The starting design is an antibody Fv modelled against a TlpA family protein disulfide reductase from Taibaiella. All structures and binding effects here are computed, not measured.

Target: MSKESVAVFFINLMLNLKKFSEFRTFADIWQDFWTLFYSVNITDMKRILALATGLFLTVMAHAQTAELPETTIKDVNNGKKVAFNQTFEKGKVTVVSFWATWCVPCKKEIKNIREKLTDWKKEADFNYMTVSIDESRAEGLVRSYAKSQGWDFPYYIDANSDLKRSLNFQNVPFTIIVDKTGKVVFMHTGYEEGGEEEVFAKVKELSAK

Starting design: VH: EVQLVESGGGLVQPGGSLRLSCAASEFTSSDSGMSWVRQAPGKGLEWVSVIYYDGRTFYADSVKGRFTISRDNSKNTLYLQMNSLRAEDTGVYYCARDISFAILYWGQGTLVTVSS VL: DIQMTQSPSSLSASVGDRVTITCQASQDDIEFLNWYQQKPGKAPKLLIFDADVRLTGVPSRFSASGSGTDFTFTISSLQPEDIATYYCHQSDELSSTFGQGTRLEIK

Predicted structure:
Amino acid sequence: MSKESVAVFFINLMLNLKKFSEFRTFADIWQDFWTLFYSVNITDMKRILALATGLFLTVMAHAQTAELPETTIKDVNNGKKVAFNQTFEKGKVTVVSFWATWCVPCKKEIKNIREKLTDWKKEADFNYMTVSIDESRAEGLVRSYAKSQGWDFPYYIDANSDLKRSLNFQNVPFTIIVDKTGKVVFMHTGYEEGGEEEVFAKVKELSAK
Amino acid sequence: EVQLVESGGGLVQPGGSLRLSCAASEFTSSDSGMSWVRQAPGKGLEWVSVIYYDGRTFYADSVKGRFTISRDNSKNTLYLQMNSLRAEDTGVYYCARDISFAILYWGQGTLVTVSS
Amino acid sequence: DIQMTQSPSSLSASVGDRVTITCQASQDDIEFLNWYQQKPGKAPKLLIFDADVRLTGVPSRFSASGSGTDFTFTISSLQPEDIATYYCHQSDELSSTFGQGTRLEIK
């Protein structure tokens, strides 16, 4: 196999890795591989390919599942701080809506979910919660809004943006689904009218397992 | 509680300049802004200007080109540089913190009088 | 710019009366509308944000509603301490506008 054929193979491999959320380590892996590729003979190339394949499989496995962050958030209703990964009930699917008081489409999505929540809970055993990305000074506005809407589900604030950074999202609305084992298995950015039905379809699928 | 304290008001002649300062408790990296709102004697509230954490600034048409809003994050201080002052600029100037498109925190105000 | 027309400009009412103040926008794309109370000699205070959301600690006699161009602020049973000037306020990222205010007095 010529050096050109091996290079084309790895270029195509690296292009396929661009689809994963942890892609910023991609350049480091690519640089290390390229350096080794030009410094070794054919026998050493088999070892380099084995290492690259192992790194690729590790990246693929990591991208298939996401563990819950331990990031501290605050319960807006009682003022207590809690680790995000400790807010979940094992054995139940959980939907988390990330929002802000300034986010009009977020408010529409949560309102539509809340209107359907009673009926949806008859069809699937799951939990719903919200996490605001508002700054700490807006906590009173978050509380006032939640009370005005009659929210009877848990609502938290990520006032220092640590959870937003840990989940690596930039914009709200942002919705995640956590499966029965405590793993994030669905992420969606944005909201259009009716989009909450896709979220619930996924909840039903995950709750039946 | 957030504290906002304005200073630098006073008497100035038309065409003159004045710089207002506002000591704030803390600036953050959120989407919140800091604003100036003024009120002529016996009149209503008039928004003057806003500055956001990322440095973008916006002005009411009545002051655009004459007033400059700025801040010093290391000193937690908001400024309003007022040039080419006119009689209609007379009023109490409030420092304000905008949160979620509402003014949640207001200072006590500082009086600016533009008179010959 | 968006203009906010507030009515009435002044109002006298008795303790226990229902008081209604209206605010009309010149354009129908208002999504962020707020209500403030300003007592004589004091800075304004936010009472209601996002058209109808009352802040925690604001008495339940205060409420608001509206959408589009027409917004209403209501005091269900006027109290002596409610003597103030009330302002509606619209804002977006680029600018904001206050109504001209409604001065409320007790008869």

Numbering runs sequentially along each chain. Binder residues are marked heavy or light, and unmarked residues belong to the target.

Heavy CDR-H1 hydrogen-bonds to E135 and touches W102, both in target loops. Heavy CDR-H3 reaches from T101 and W102 to the helical residues R137, A138 and L141. Light CDR-L2 covers L141, S144, Y145 and S148, while light D50 forms a salt bridge with K107. Each mutant is compared with the template, the best design so far.

## Heavy 100

Q: Judge the heavy S100F mutant: does binding to the target drop?

A: Yes, it is predicted to drop sharply. Heavy S100, in CDR-H3, hydrogen-bonds to T101 and sits against it, whereas the mutant finds no reliable pose. Phenylalanine removes the hydroxyl and probably crowds a snug polar site. The template stays.

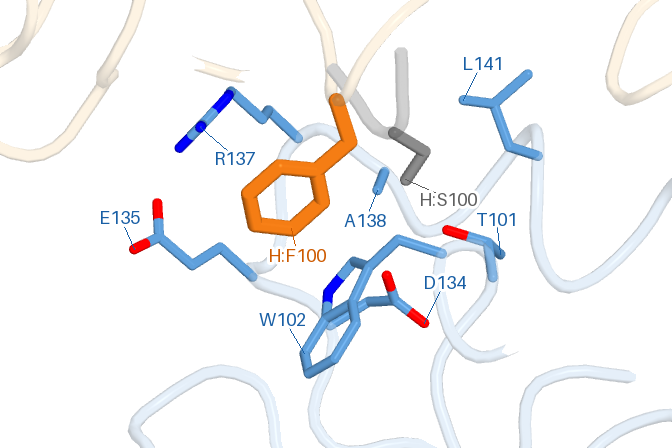
Heavy S100F near T101 and W102, with the old side chain gray, the new one orange and target residues blue. Each close-up shows one of several predicted models, with close polar atoms joined by dashes; the description keeps to bonds found in a majority of the models.

## Heavy 26, 28 and 32, light 55

Q: Estimate whether heavy E26S, T28K and S32N with light L55K improve, impair or maintain binding.

A: They likely impair it severely, so none is kept. In the template, heavy T28 and S32 hydrogen-bond to E135, heavy E26 grazes R137, and light L55 rests on L141. The mutant cannot be placed with confidence. Longer side chains may disrupt the bonds to E135, and lysine is a poor partner for leucine, but no swap is tested separately.

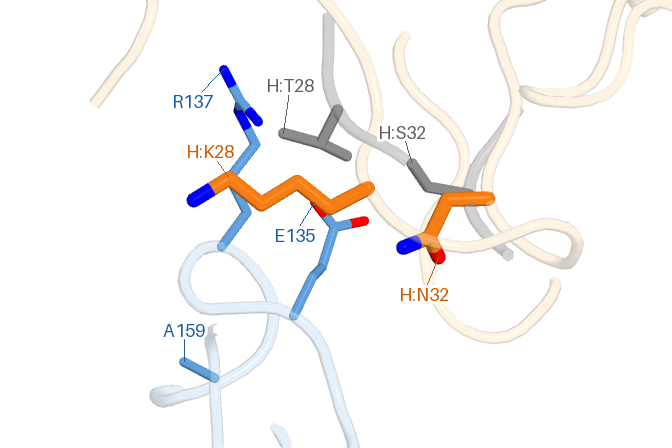
Heavy T28K and S32N, overlaid on the template's pose, near E135, R137 and A159.

## Heavy 29, light 51

Q: With heavy S29R and light A51T, is binding tightened or loosened?

A: Tightened, according to the prediction, and this becomes the template. Neither position, in CDR-H1 and CDR-L2 respectively, touches the target consistently before or after, and heavy T28 loses its hydrogen bond to E135. The contacts do not explain the gain.

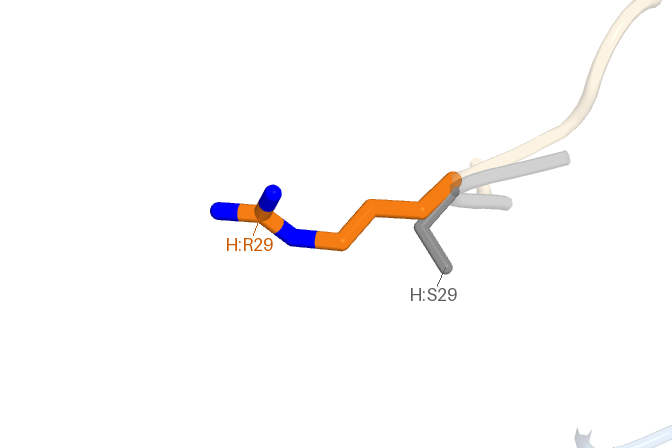
Heavy S29R, with no target residue close enough to draw.

## Heavy 30 and 31

Q: Judge the heavy S30N and D31A mutant: does binding drop?

A: No, it is expected to hold steady. Heavy N30 now leans on W102, while heavy A31 keeps the aspartate's packing there but loses its hydrogen bond. Heavy T28 regains E135, and the heavy E26 backbone bonds to R137. Gains and losses may cancel, and the template stays.

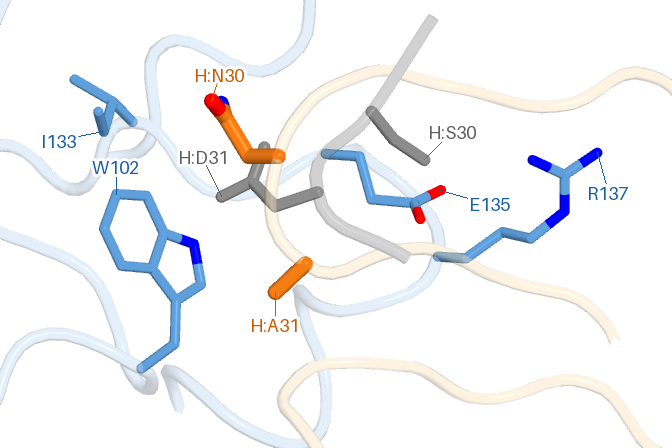
Heavy S30N and D31A near W102, E135 and R137.

## Heavy 30

Q: Estimate whether heavy S30E improves, impairs or maintains binding.

A: It likely maintains it. Neither serine nor glutamate has a lasting target contact in this comparison. Heavy S25 and the heavy E26 backbone gain hydrogen bonds to R137, without evident benefit. The swap is set aside.

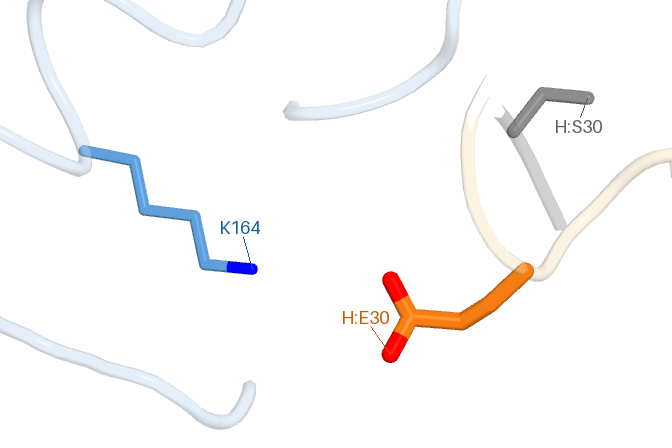
Heavy S30E near K164, with the earlier binder overlaid on the mutant's pose.

## Light 32 and 53

Q: With light F32T and V53F, is binding tightened or loosened?

A: Greatly loosened, by the look of the model, so both are dropped. Light F32, in CDR-L1, covers W102 and V104, and light V53 fits against S144, Y145 and S148. No dependable pose remains. Threonine may leave a hydrophobic patch uncovered, phenylalanine may be too large against the helix, or both.

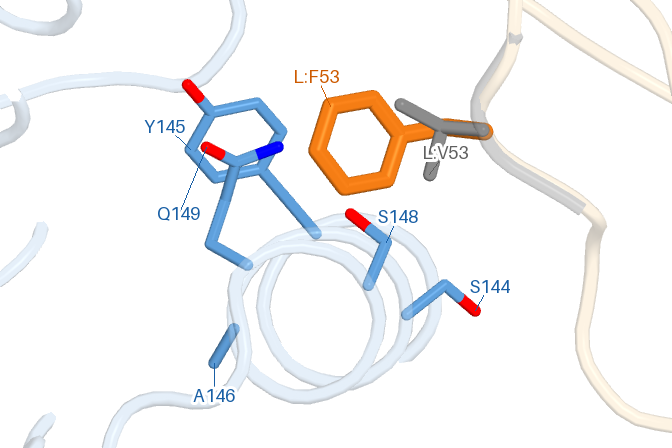
Light V53F, overlaid on the template's pose, near S144, Y145 and S148.

## Heavy 28 and 30, light 32 and 49

Q: Judge the mutant with heavy T28F and S30K and light F32V and F49L: does binding drop?

A: Yes, the predicted drop is steep, and the template stays. The heavy positions have no stable contact to lose, but light F32 lies on W102 and V104, and framework residue light F49 on L141. The mutant's placement is uncertain. Losing those aromatic faces is a plausible cause, though the heavy swaps could contribute.

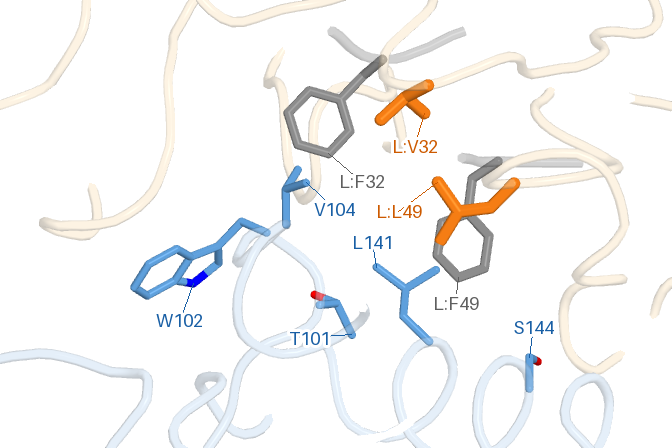
Light F32V and F49L near W102, V104 and L141.

## Heavy 99

Q: Estimate whether heavy I99L improves, impairs or maintains binding.

A: It likely impairs it badly and is not kept. Heavy I99, in CDR-H3, nestles against R137, A138 and L141, while the mutant has no convincing pose. Leucine is just as large and similarly hydrophobic but branches farther from the backbone, a shape that may fit poorly in this particular template.

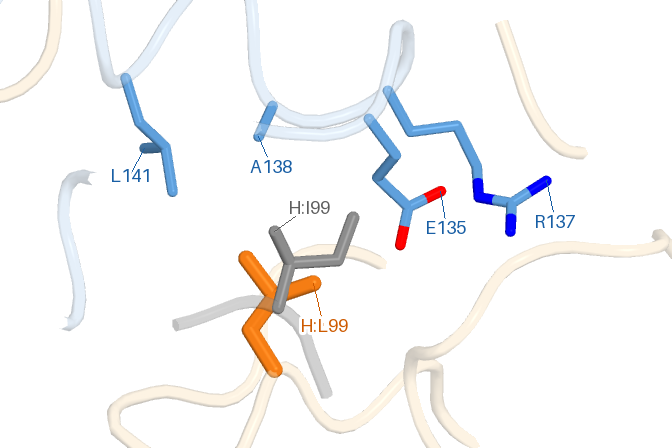
Heavy I99L, overlaid on the template's pose, near R137, A138 and L141.

## Heavy 99, light 49

Q: With heavy I99V and light F49D, is binding tightened or loosened?

A: Much loosened, in the prediction. Both original residues touch L141, and the mutant does not dock reliably. Valine shortens the reach toward the helix, and aspartate puts a charge beside a hydrophobic residue. Either could be responsible, and neither is kept.

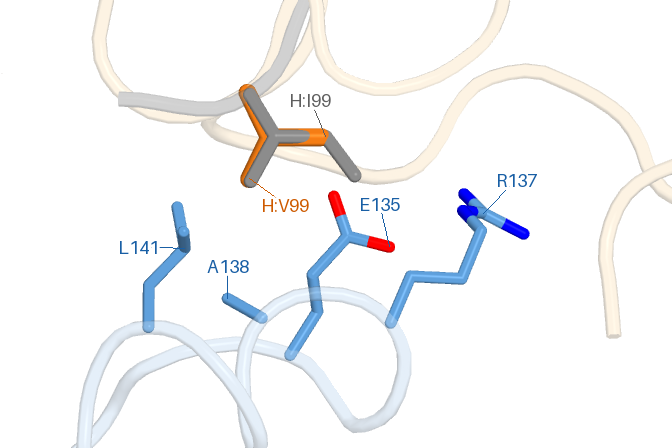
Heavy I99V, overlaid on the template's pose, near R137, A138 and L141.

## Heavy 31

Q: Judge the heavy D31G mutant: does binding drop?

A: No, it is predicted to climb, giving a new template. Heavy D31 packs against W102 and hydrogen-bonds to it, whereas glycine only brushes it. Meanwhile heavy E1 and the heavy E26 backbone engage R137. Since the earlier alanine-containing mutant brought no gain, glycine's flexibility may matter more than removing the charge, perhaps by letting CDR-H1 resettle.

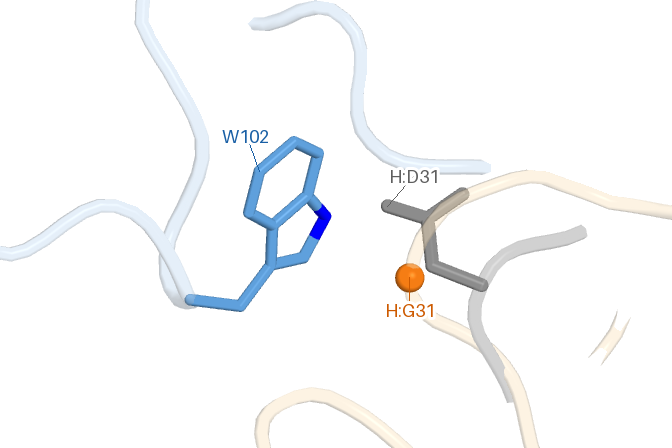
Heavy D31G beside W102.

## Light 91

Q: Estimate whether light S91A improves, impairs or maintains binding.

A: It likely maintains it. This CDR-L3 position makes no regular target contact as either residue, so its hydroxyl seems dispensable. The template stays.

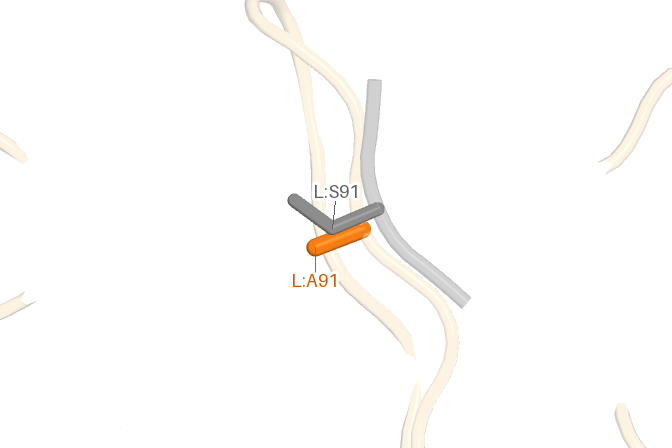
Light S91A, with no target residue close enough to draw.

## Heavy 30 and 99, light 91 and 94

Q: With heavy S30E and I99L and light S91A and L94E, is binding tightened or loosened?

A: Tightened, as modelled, and all four swaps enter the template. Heavy position 30 goes from grazing W102 to packing against it and forming a salt bridge with K164. Heavy L99 keeps R137 and A138 but trades L141 for E135. Heavy Y105 gains a hydrogen bond to the R137 backbone, and light L55 loses its hold on L141. Neither light swap makes steady contact.

In earlier templates, heavy S30E alone was neutral and heavy I99L alone was very damaging. Context evidently matters, possibly including heavy G31, and no single swap can take the credit.

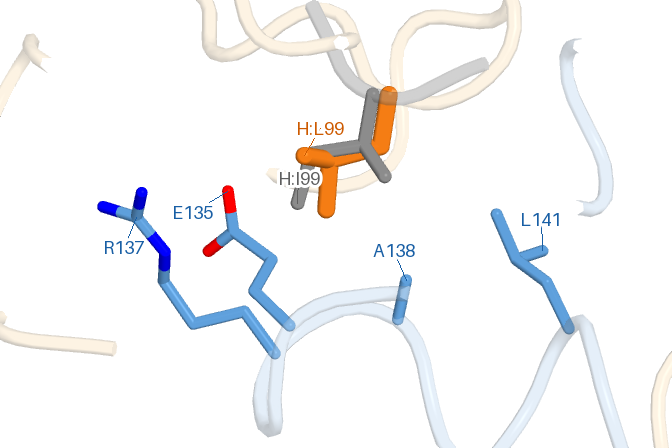
Heavy I99L near E135, R137, A138 and L141.

## Heavy 32 and 105

Q: Judge the heavy S32Q and Y105N mutant: does binding drop?

A: Yes, a large drop is predicted, and the template stays. Heavy S32 just reaches E135 and R137, and heavy Y105 bonds to the R137 backbone. The mutant has no trustworthy pose. Glutamine may crowd the site, and asparagine is probably too short to replace tyrosine's bond.

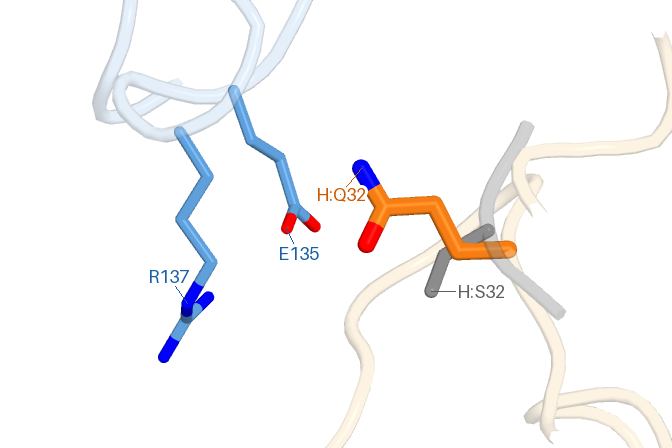
Heavy S32Q near E135 and R137.

## Heavy 29 and 104, light 49 and 55

Q: Estimate whether heavy R29K and L104I with light F49M and L55V improve, impair or maintain binding.

A: They likely impair it greatly, so none is kept. In the current template, heavy R29 lies against E135 and hydrogen-bonds to S161 and the A159 backbone. Heavy L104 and light F49 press on L141, which light L55 skims. The mutant's pose is unresolved. Lysine keeps the charge but lacks arginine's branched hydrogen-bonding group, and the other swaps reshape the cover over L141. Their effects cannot be separated.

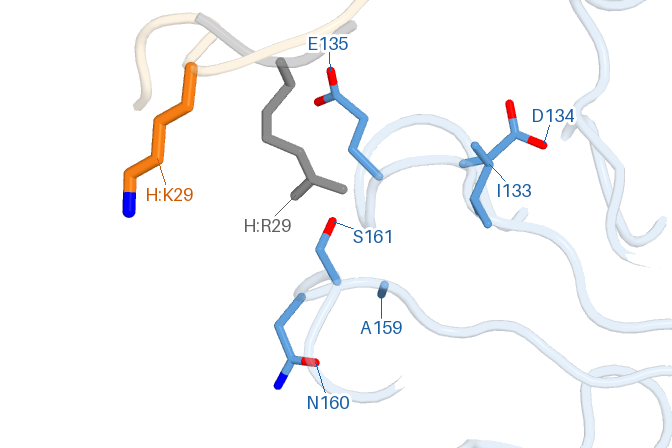
Heavy R29K, overlaid on the template's pose, near E135, A159 and S161.

## What the target wants

The best design carries heavy S29R, S30E, D31G and I99L with light A51T, S91A and L94E. It is predicted to bind far better than the start, with a confidently modelled interface.

Final design: VH: EVQLVESGGGLVQPGGSLRLSCAASEFTREGSGMSWVRQAPGKGLEWVSVIYYDGRTFYADSVKGRFTISRDNSKNTLYLQMNSLRAEDTGVYYCARDLSFAILYWGQGTLVTVSS VL: DIQMTQSPSSLSASVGDRVTITCQASQDDIEFLNWYQQKPGKAPKLLIFDTDVRLTGVPSRFSASGSGTDFTFTISSLQPEDIATYYCHQADEESSTFGQGTRLEIK

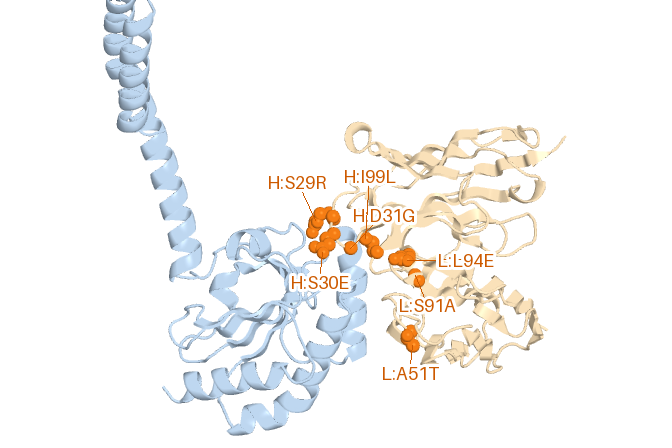
The final complex, with the target pale blue, the binder pale orange and side chains that differ from the start as orange spheres.

The predictions favor hydrophobic cover on two patches: aromatic heavy F101 and light F32 on W102, and heavy L104 and light F49 on L141. Compact light V53 lies along the helix. Heavy 99 takes a branched hydrophobe, with isoleucine or leucine preferred according to context.

Polar partners surround this core. Small heavy S100 bonds to T101, light T56 to S144, and heavy R29 to A159 and S161. Acidic heavy E1, heavy E30 and light D50 meet R137, K164 and K107 respectively, while heavy Y105 reaches the R137 backbone. Flexible glycine is favored at heavy 31.

The predictions argue most directly against a bulky ring at heavy 100. From combined swaps, they also caution against enlarging heavy 32 or light 53, replacing the aromatics at light 32, light 49 or heavy 105, and placing charge beside L141.